The binder covered a helical surface on an Hpt domain-containing protein from Sphingomonadales, where leucines lay among arginines, glutamines and serines. It was a nanobody (VHH) of 126 residues that engaged this surface mainly through its CDR3 loop, with contributions from CDR2 and the framework. All structures and binding effects described here were computed and would need to be confirmed by experiment.

Target sequence: MALVRPSASSRRCAMQDVDQQRIAQLLTLLGEERLLALGEQFAAALRDLPTQPPAHIGEILHRLKGSAASLGFPGIAGHLAAAEIGDYQLPQLAGHADGIAPCLLAAIHEASRQR

Starting nanobody sequence: DVQLVESGGGLVQAGGSLRVSCAASGRTVSNLSVGWFRQAPGKEREFVAAINGGNGITYYADSVKGRFTISRDSAKNTVYLQMNSLKPEDTAVYYCAAFDNPDNVVAVILGKVDYWGQGTQVTVSS

Folding the sequences together gives this model.
Amino acid sequence: MALVRPSASSRRCAMQDVDQQRIAQLLTLLGEERLLALGEQFAAALRDLPTQPPAHIGEILHRLKGSAASLGFPGIAGHLAAAEIGDYQLPQLAGHADGIAPCLLAAIHEASRQR
Amino acid sequence: DVQLVESGGGLVQAGGSLRVSCAASGRTVSNLSVGWFRQAPGKEREFVAAINGGNGITYYADSVKGRFTISRDSAKNTVYLQMNSLKPEDTAVYYCAAFDNPDNVVAVILGKVDYWGQGTQVTVSS
């Protein structure tokens, strides 16, 4: 819209618990472009959780828990573990999706400053 | 359980092409994240390429981008690495690796995998 610009990309990292060392390792292995692409795939998977078939949700949550930990989001991995046992709601998990990219960008920027 | 068997290694001239294969058993490849690693003499094992089992998206180390292609054939339960424009620096034992989570290709890229194959030797002569 010419009068109002969406500022989704200006979001700051709101997550408390991001594994900086893991993200720095992935940045070295893959480069910024591929790492951000992985983040977007993970964010999309989180967004889709409320629409997944109930018969498959446990398997999907378990797999995403591992993906979250590997990508450097242990806090989200903990929420996924809680969701596996019914202690965390799917819409709340999906709500974290928009935070993935800002947190990866912040961690990438920090890793680049430190080399 | 899950077993990975590599094949297709051999001797090839620089500039040539070779395809190595990883036949999986005990699990369908669409239910695994699968990748290739290589280890040259005196060097650590290094990531080459990976494919996400769920969405089929592929990832490559910078040293092989544009020359190597990872793919899969679900009917044969096999993952391939097509290696083109081969260089003597590509000489290594190539290992297939898999993680029992088709959505976690990051685990494979990091080398944190459930299963390794035995390896197949690729030698590129000048």
């Amino acid at each position: 819209m010419a009068l109002v610009r969406p500022s989704a990309s200006s979001r700051r990292c709101a997550m408390q618990d991001v594994d900086q060392q893991r993200i720095a390792q992935l940045l070295t292995l893959l480069g910024e472009e591929r790492l951000l692409a992985l983040g977007e795939q993970f964010a999309a998977a989180l967004r889709d959780l409320p629409t997944q078939p109930p018969a498959h949700i446990g398997e999907i949550l378990h797999r995403l828990k591992g993906s979250a930990a590997s990508l450097g989001f242990p806090g989200i991995a903990g929420h996924l573990a809680a969701a596996e046992i019914g202690d965390y709601q799917l819409p709340q998990l999906a709500g974290h999706a928009d935070g993935i990219a800002p947190c990866l960008l912040a961690a990438i920027h920090e890793a680049s400053r430190q080399r | 359980d899950v077993q990975l068997v590599e094949s297709g290694g051999g001797l090839v001239q620089a500039g040539g092409s070779l395809r190595v294969s990883c036949a999986a058993s005990g699990r369908t490849v669409s239910n695994l994240s699968v990748g290739w690693f290589r280890q040259a003499p005196g060097k650590e094992r290094e990531f080459v390429a990976a494919i996400n089992g769920g969405n089929g998206i592929t990832y490559y180390a910078d040293s092989v981008k544009g020359r190597f292609t990872i793919s899969r054939d679900s009917a044969k339960n096999t993952v391939y690495l097509q290696m083109n424009s081969l260089k003597p620096e590509d000489t290594a034992v190539y290992y297939c690796a898999a993680f029992d989570n088709p959505d976690n290709v990051v685990a494979v890229i990091l080398g944190k995998v459930d299963y390794w194959g035995q390896g197949t030797q690729v030698t590129v002569s000048s």

Residues are numbered sequentially along each chain, not by an antibody scheme. Each round tested a substitution in the working design, the best nanobody found up to that point.

## Round 1: D103Y

D103Y replaced a CDR3 aspartate that lay against the target's Arg63, formed a salt bridge with it and made a backbone hydrogen bond to Ser67. Predicted affinity declined steeply from that of the starting design, which was retained. The variant could not be placed reliably on the target. Tyrosine removed the negative charge and added a bulky ring, either of which might have disrupted the pairing with arginine.

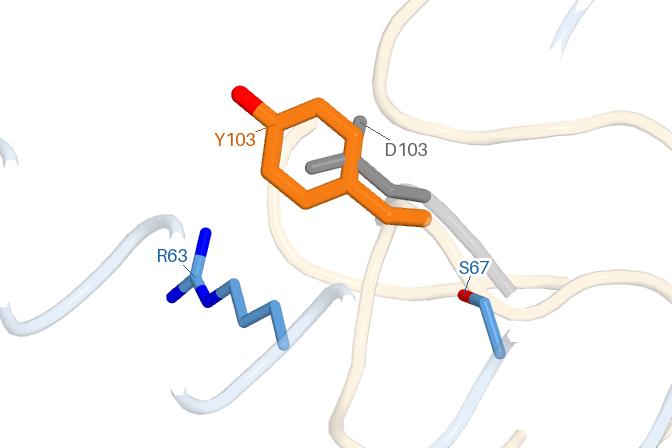
D103Y is shown with Arg63 and Ser67, with the old side chain in gray, the new one in orange and target residues in blue. The close-ups each come from a single predicted structure, whose polar contacts are dashed; the text goes by what most predictions agree on, which may be fewer bonds.

## Round 2: N104D

N104D altered a CDR3 asparagine that rested on the target's Ser67 and hydrogen-bonded to Ser70 and the backbone of Gly66. The substitution was predicted to benefit binding and was carried forward. Asp104 kept the serine contacts but lost the bond to Gly66. A carboxylate may have accepted the Ser70 hydrogen bond more strongly, or suited the positive charge of nearby Arg63.

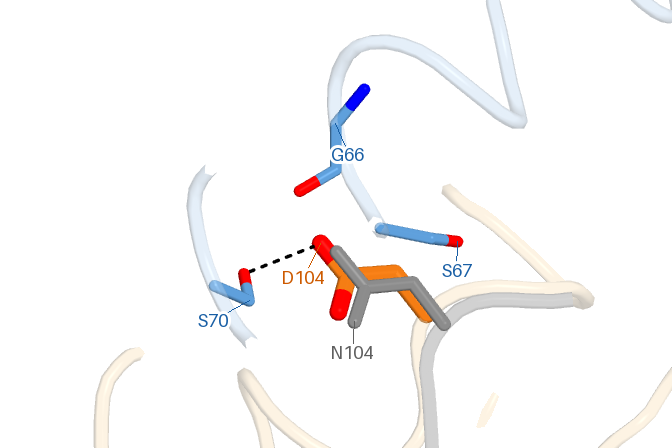
N104D is shown with the target's Gly66, Ser67 and Ser70.

## Round 3: P102Q

P102Q exchanged a CDR3 proline that leaned on the target's Arg63. Placed in the working design, it shifted predicted binding favorably and was kept. Gln102 touched the same arginine, so the contacts did not explain the gain. Removing proline's backbone constraint may have let the loop settle more comfortably.

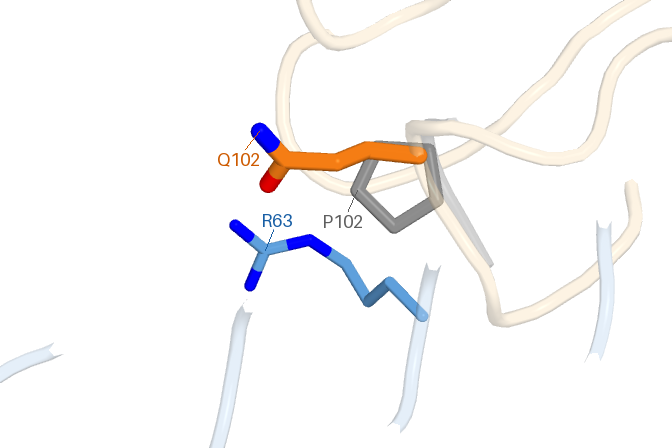
P102Q is shown beside the target's Arg63.

## Round 4: G54S

G54S added a small side chain at a CDR2 position with no persistent target contact. With it, predicted binding held about steady, and the working design kept glycine. Serine also made no lasting contact, consistent with a position outside the interface.

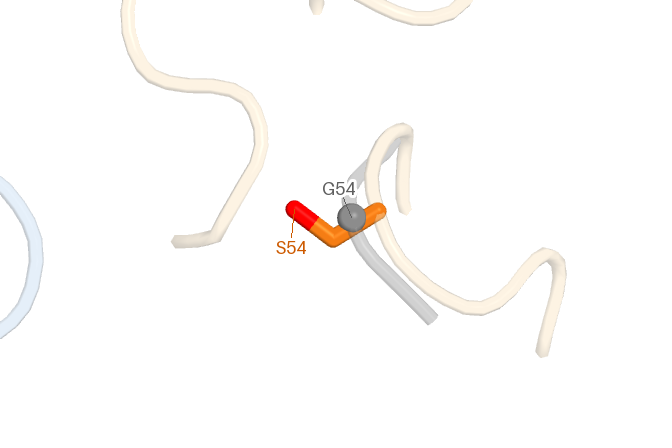
G54S is shown with no target residue close enough to be drawn.

## Round 5: T58I

T58I changed a CDR2 threonine that only grazed the target's Arg34. On this prediction, it would make binding weaker, and it was set aside. Isoleucine was equally peripheral. The binder's Lys112 no longer sat near the target's Arg22, but relieving that repulsion should have helped, so the contacts did not account for the decline.

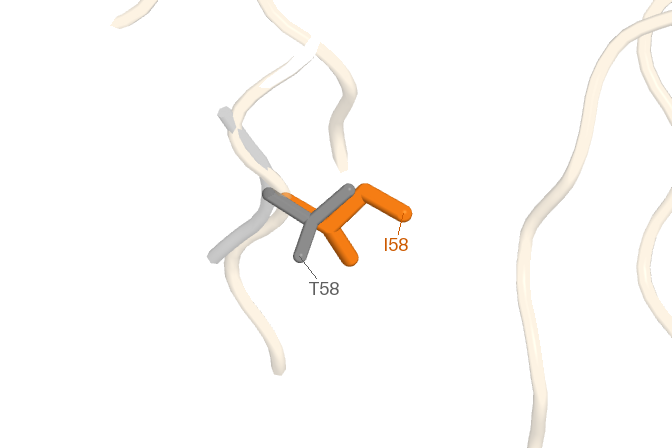
T58I is shown with no target residue near enough to appear.

## Round 6: K112E

K112E reversed the charge of a CDR3 lysine that lay close to the target's Arg22, also positively charged. Against the working design, the variant was predicted to be the stronger binder, and it was adopted. Glu112 formed a salt bridge with Arg22. Turning repulsion into attraction probably outweighed the accompanying loss of contact between the binder's Ile57 and the target's Gln41.

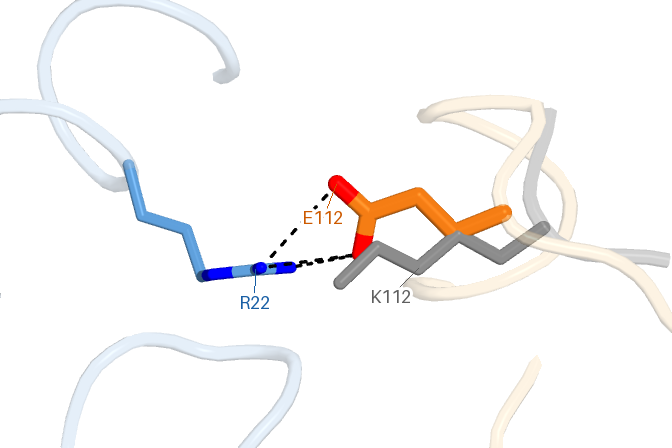
K112E is shown beside the target's Arg22.

## Round 7: Y59D

Y59D replaced a CDR2 tyrosine that packed against the target's Leu38 and hydrogen-bonded to Gln41. Predicted affinity fell far below that of the working design, and tyrosine stayed. No dependable binding arrangement emerged. A short, charged aspartate was probably unable to cover the leucine as the ring had, and would have been costly to bury beside it.

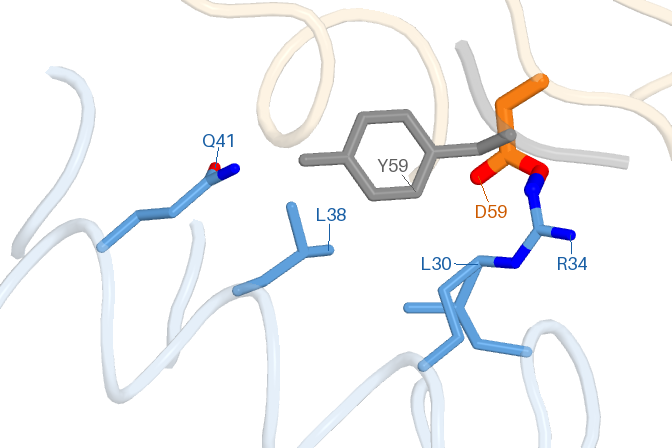
Y59D is shown with the target's Leu30, Arg34, Leu38 and Gln41.

## Round 8: D103G

D103G removed the binder side chain that paired with the target's Arg63, at the position whose backbone bonded to Ser67. It was predicted to be highly detrimental to binding and was discarded. The variant's position on the target was uncertain. Since glycine fared badly as tyrosine had, bulk alone could not explain both results, and the missing carboxylate was the likely common cause.

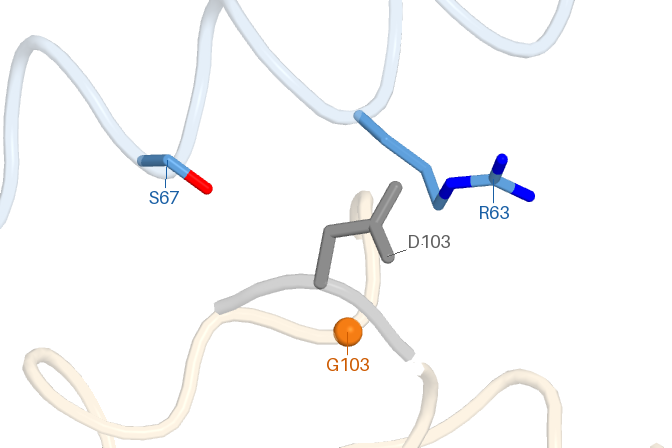
D103G is shown with the target's Arg63 and Ser67.

## Round 9: L110I

L110I substituted an isomer for the CDR3 leucine that nestled against the target's Arg22, Gln25 and Leu26. It shifted predicted binding unfavorably, so leucine remained. Ile110 touched the same residues, leaving no obvious explanation. Branching closer to the backbone may have made it fit this surface less closely.

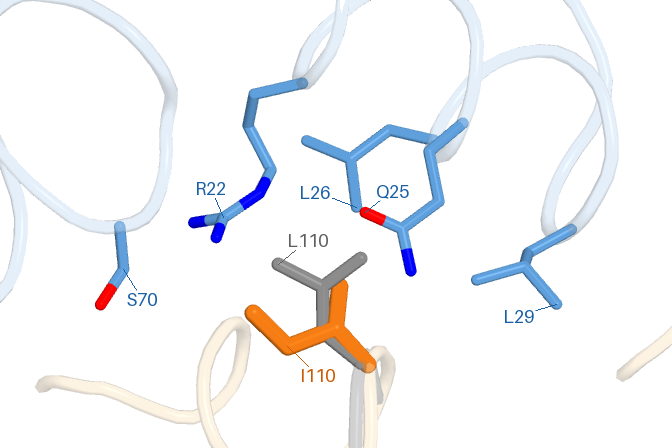
L110I is shown with the target's Arg22, Gln25, Leu26, Leu29 and Ser70.

## Round 10: N101M

N101M altered a CDR3 asparagine that lay against the target's Arg63 and hydrogen-bonded to its backbone. With methionine, predicted binding weakened sharply, and the substitution was dropped. The modelled complex was too uncertain to assign contacts. Methionine was longer and lacked the amide, so it probably could not reproduce the close polar fit.

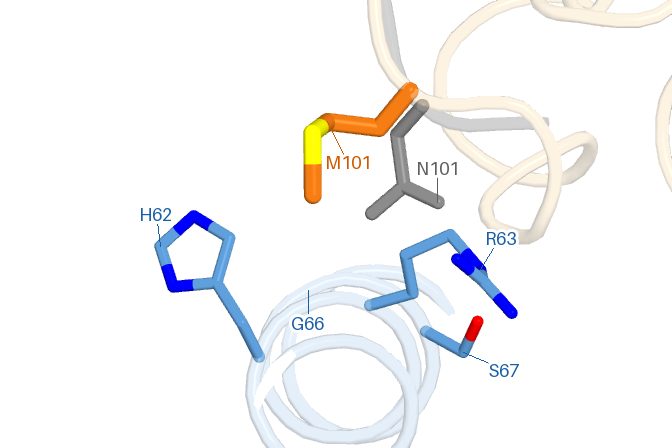
The N101M variant is laid onto the earlier design's pose, with the target's His62, Arg63, Gly66 and Ser67.

## Round 11: V106F

V106F enlarged a CDR3 valine that sat among the target's Leu26, Leu38, Ser70 and Leu71. On this prediction, binding would be much weaker, and the working design was unchanged. The variant found no convincing placement. Although phenylalanine suited the leucines chemically, its ring was probably too large for the space between them.

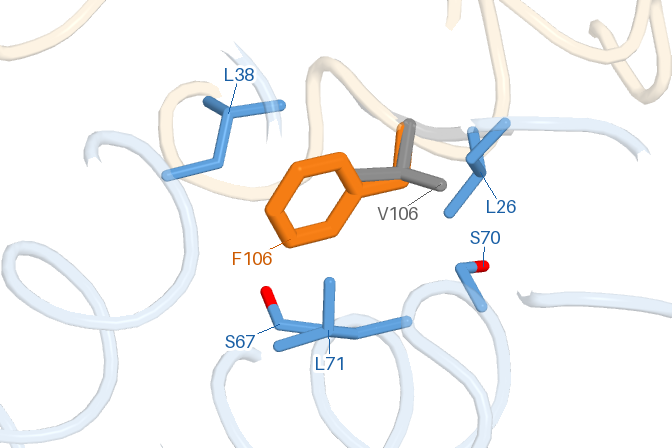
V106F is shown with the target's Leu26, Leu38, Ser67, Ser70 and Leu71.

## Round 12: N101Q

N101Q lengthened the binder's asparagine, which touched the target's Arg63 and bonded to its backbone, while preserving the amide. The variant was predicted to be a far weaker binder than the working design and was not kept. As with methionine, no reliable complex was obtained. An amide alone was evidently insufficient, which suggested that asparagine's short reach mattered.

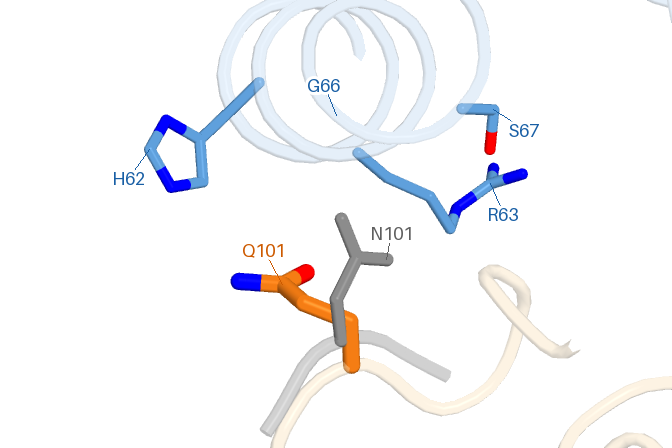
N101Q is shown with the target's His62, Arg63, Gly66 and Ser67.

## Round 13: V106S

V106S put a smaller, polar residue in place of the binder's valine among the target's Leu26, Leu38, Ser70 and Leu71. Predicted affinity improved, and the variant became the working design. Ser106 touched only Ser70, but contacts appeared elsewhere: the binder's Ile57 returned to the target's Gln41, Tyr59 reached Leu30, and Ile109 reached Leu26. The smaller side chain may have allowed the surrounding binder residues to settle closer.

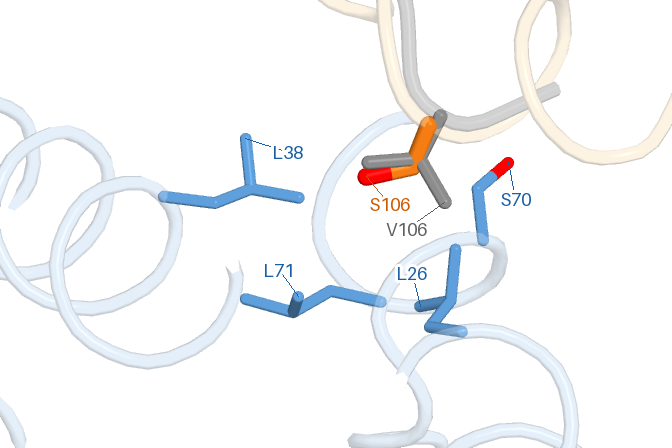
V106S is shown with the target's Leu26, Leu38, Ser70 and Leu71.

## Round 14: S106Y

S106Y placed an aromatic ring where the binder's serine had touched only the target's Ser70. It was predicted to be strongly detrimental to binding, and serine was retained. Yet Tyr106 contacted Leu38, Ser67, Ser70 and Leu71 and hydrogen-bonded to the Leu38 backbone, while the binder's Asp62 gained a salt bridge with the target's Arg34. The binder's Tyr59, however, lost the target's Leu30. Considered alongside phenylalanine, this suggested that a large ring distorted the overall fit more than its added contacts could repay.

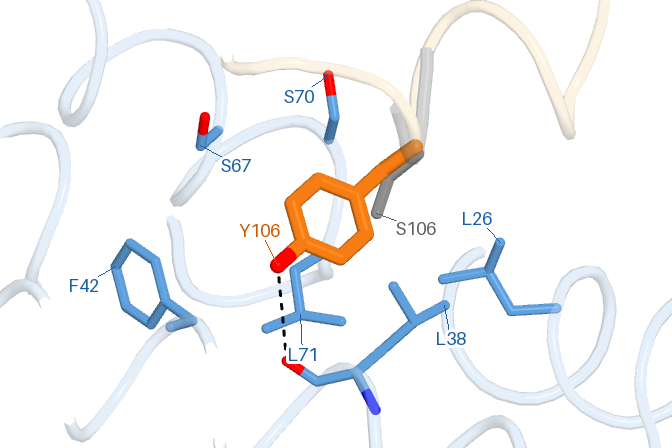
S106Y is shown with the target's Leu26, Leu38, Phe42, Ser67, Ser70 and Leu71.

## Round 15: Q102P

Q102P restored the original proline in place of the binder's glutamine, which rested on the target's Arg63. In the working design, this shifted predicted binding unfavorably, so glutamine stayed. Proline still touched Arg63. The result agreed with round 3 and showed that the preference for glutamine had survived the changes at binder positions 106 and 112.

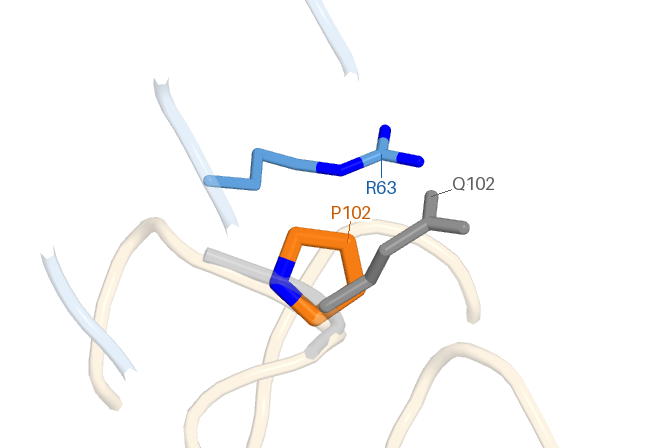
Q102P is shown beside the target's Arg63.

## Round 16: N55P

N55P replaced a CDR2 asparagine that only brushed the target's Gln41. With proline, predicted binding stayed essentially level, and the substitution was not adopted. Pro55 had no consistent target contact, suggesting that the original glancing contact had contributed little.

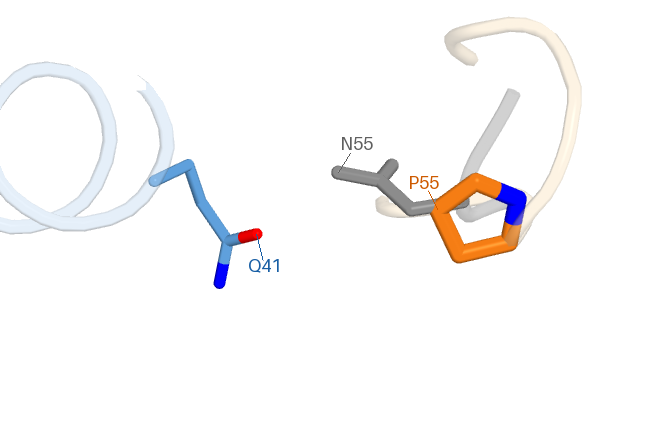
N55P is shown near the target's Gln41.

## Round 17: Q102E

Q102E gave a negative charge to the binder's glutamine alongside the target's Arg63. On this prediction, it would make binding much weaker, and it was rejected. Glu102 kept the contact and added a salt bridge to Arg63, while the binder's Tyr59 lost the target's Leu30. The contacts did not readily explain so large a decline. A further carboxylate beside the binder's Asp103 and Asp104 may have crowded negative charge into the loop and disturbed its shape.

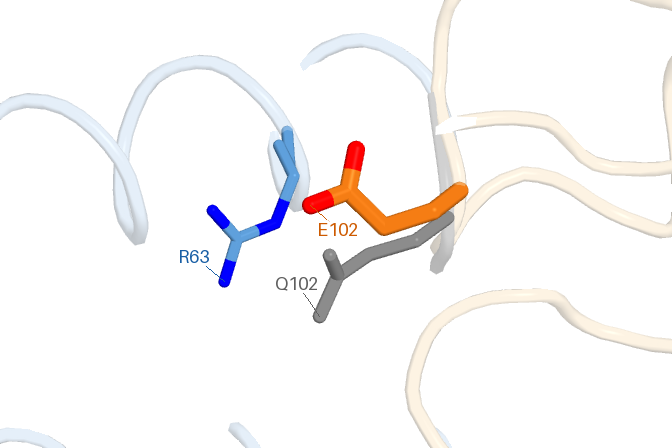
Q102E is shown beside the target's Arg63.

## Round 18: D103E

D103E lengthened the binder's aspartate, which formed a salt bridge with the target's Arg63 and a backbone hydrogen bond to Ser67. Against the working design, the variant was predicted to be a much weaker binder, and aspartate remained. Glu103 still touched Arg63 and kept the Ser67 bond, but the salt bridge disappeared. Together with the tyrosine and glycine results, this implied that the position needed a carboxylate held at aspartate's distance from the backbone.

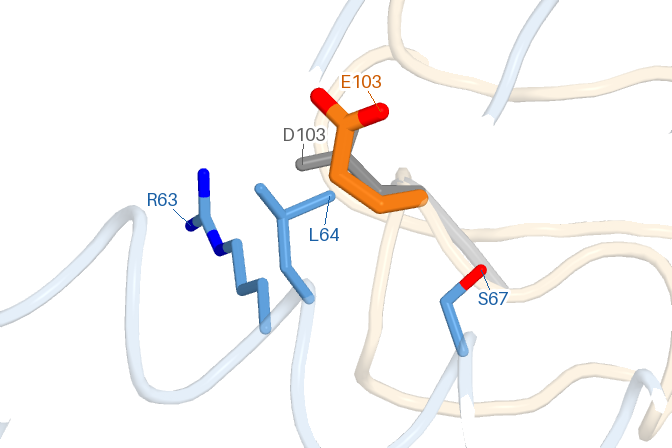
D103E is shown with the target's Arg63, Leu64 and Ser67.

## The resulting design and the target's preferences

The best design overall carried P102Q+N104D+V106S+K112E, all in CDR3. It was predicted to bind far better than the starting nanobody, and its interface was modelled with confidence.

Final nanobody sequence: DVQLVESGGGLVQAGGSLRVSCAASGRTVSNLSVGWFRQAPGKEREFVAAINGGNGITYYADSVKGRFTISRDSAKNTVYLQMNSLKPEDTAVYYCAAFDNQDDVSAVILGEVDYWGQGTQVTVSS

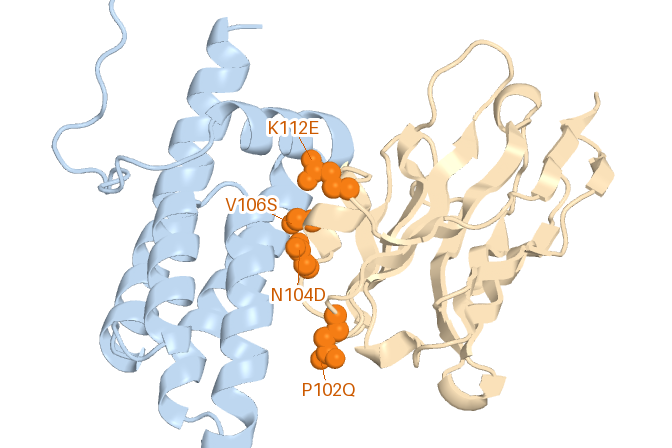
The whole final complex is shown with the target in pale blue, the binder in pale orange and the side chains that differ from the start as orange spheres.

Around the target's Arg63, Ser67 and Ser70, the predictions favored a precisely sized polar segment of the binder: asparagine at 101 for the backbone hydrogen bond, neutral glutamine at 102, aspartate at 103 for the salt bridge, and aspartate at 104 to bond with serine. They also favored glutamate at binder position 112, opposite the target's Arg22.

On the target's leucine-rich patch, the predictions favored a small serine at binder position 106, with hydrophobic coverage supplied by other residues. The binder's Tyr59 covered Leu30 and Leu38, its Leu110 met Arg22, Gln25 and Leu26, and its Ile109, which was never varied, lay across Leu26, Leu29 and Leu30. Binder positions 54 and 55 were indifferent to the substitutions tried.

The predictions argued most strongly against longer side chains at binder position 101, replacing aspartate at 103, aromatic rings at 106, and acidic residues at 59 or 102, and less strongly against isoleucine at 58 or 110. Overall, they favored side chains of fitting length and well-placed charge over those that merely added contacts.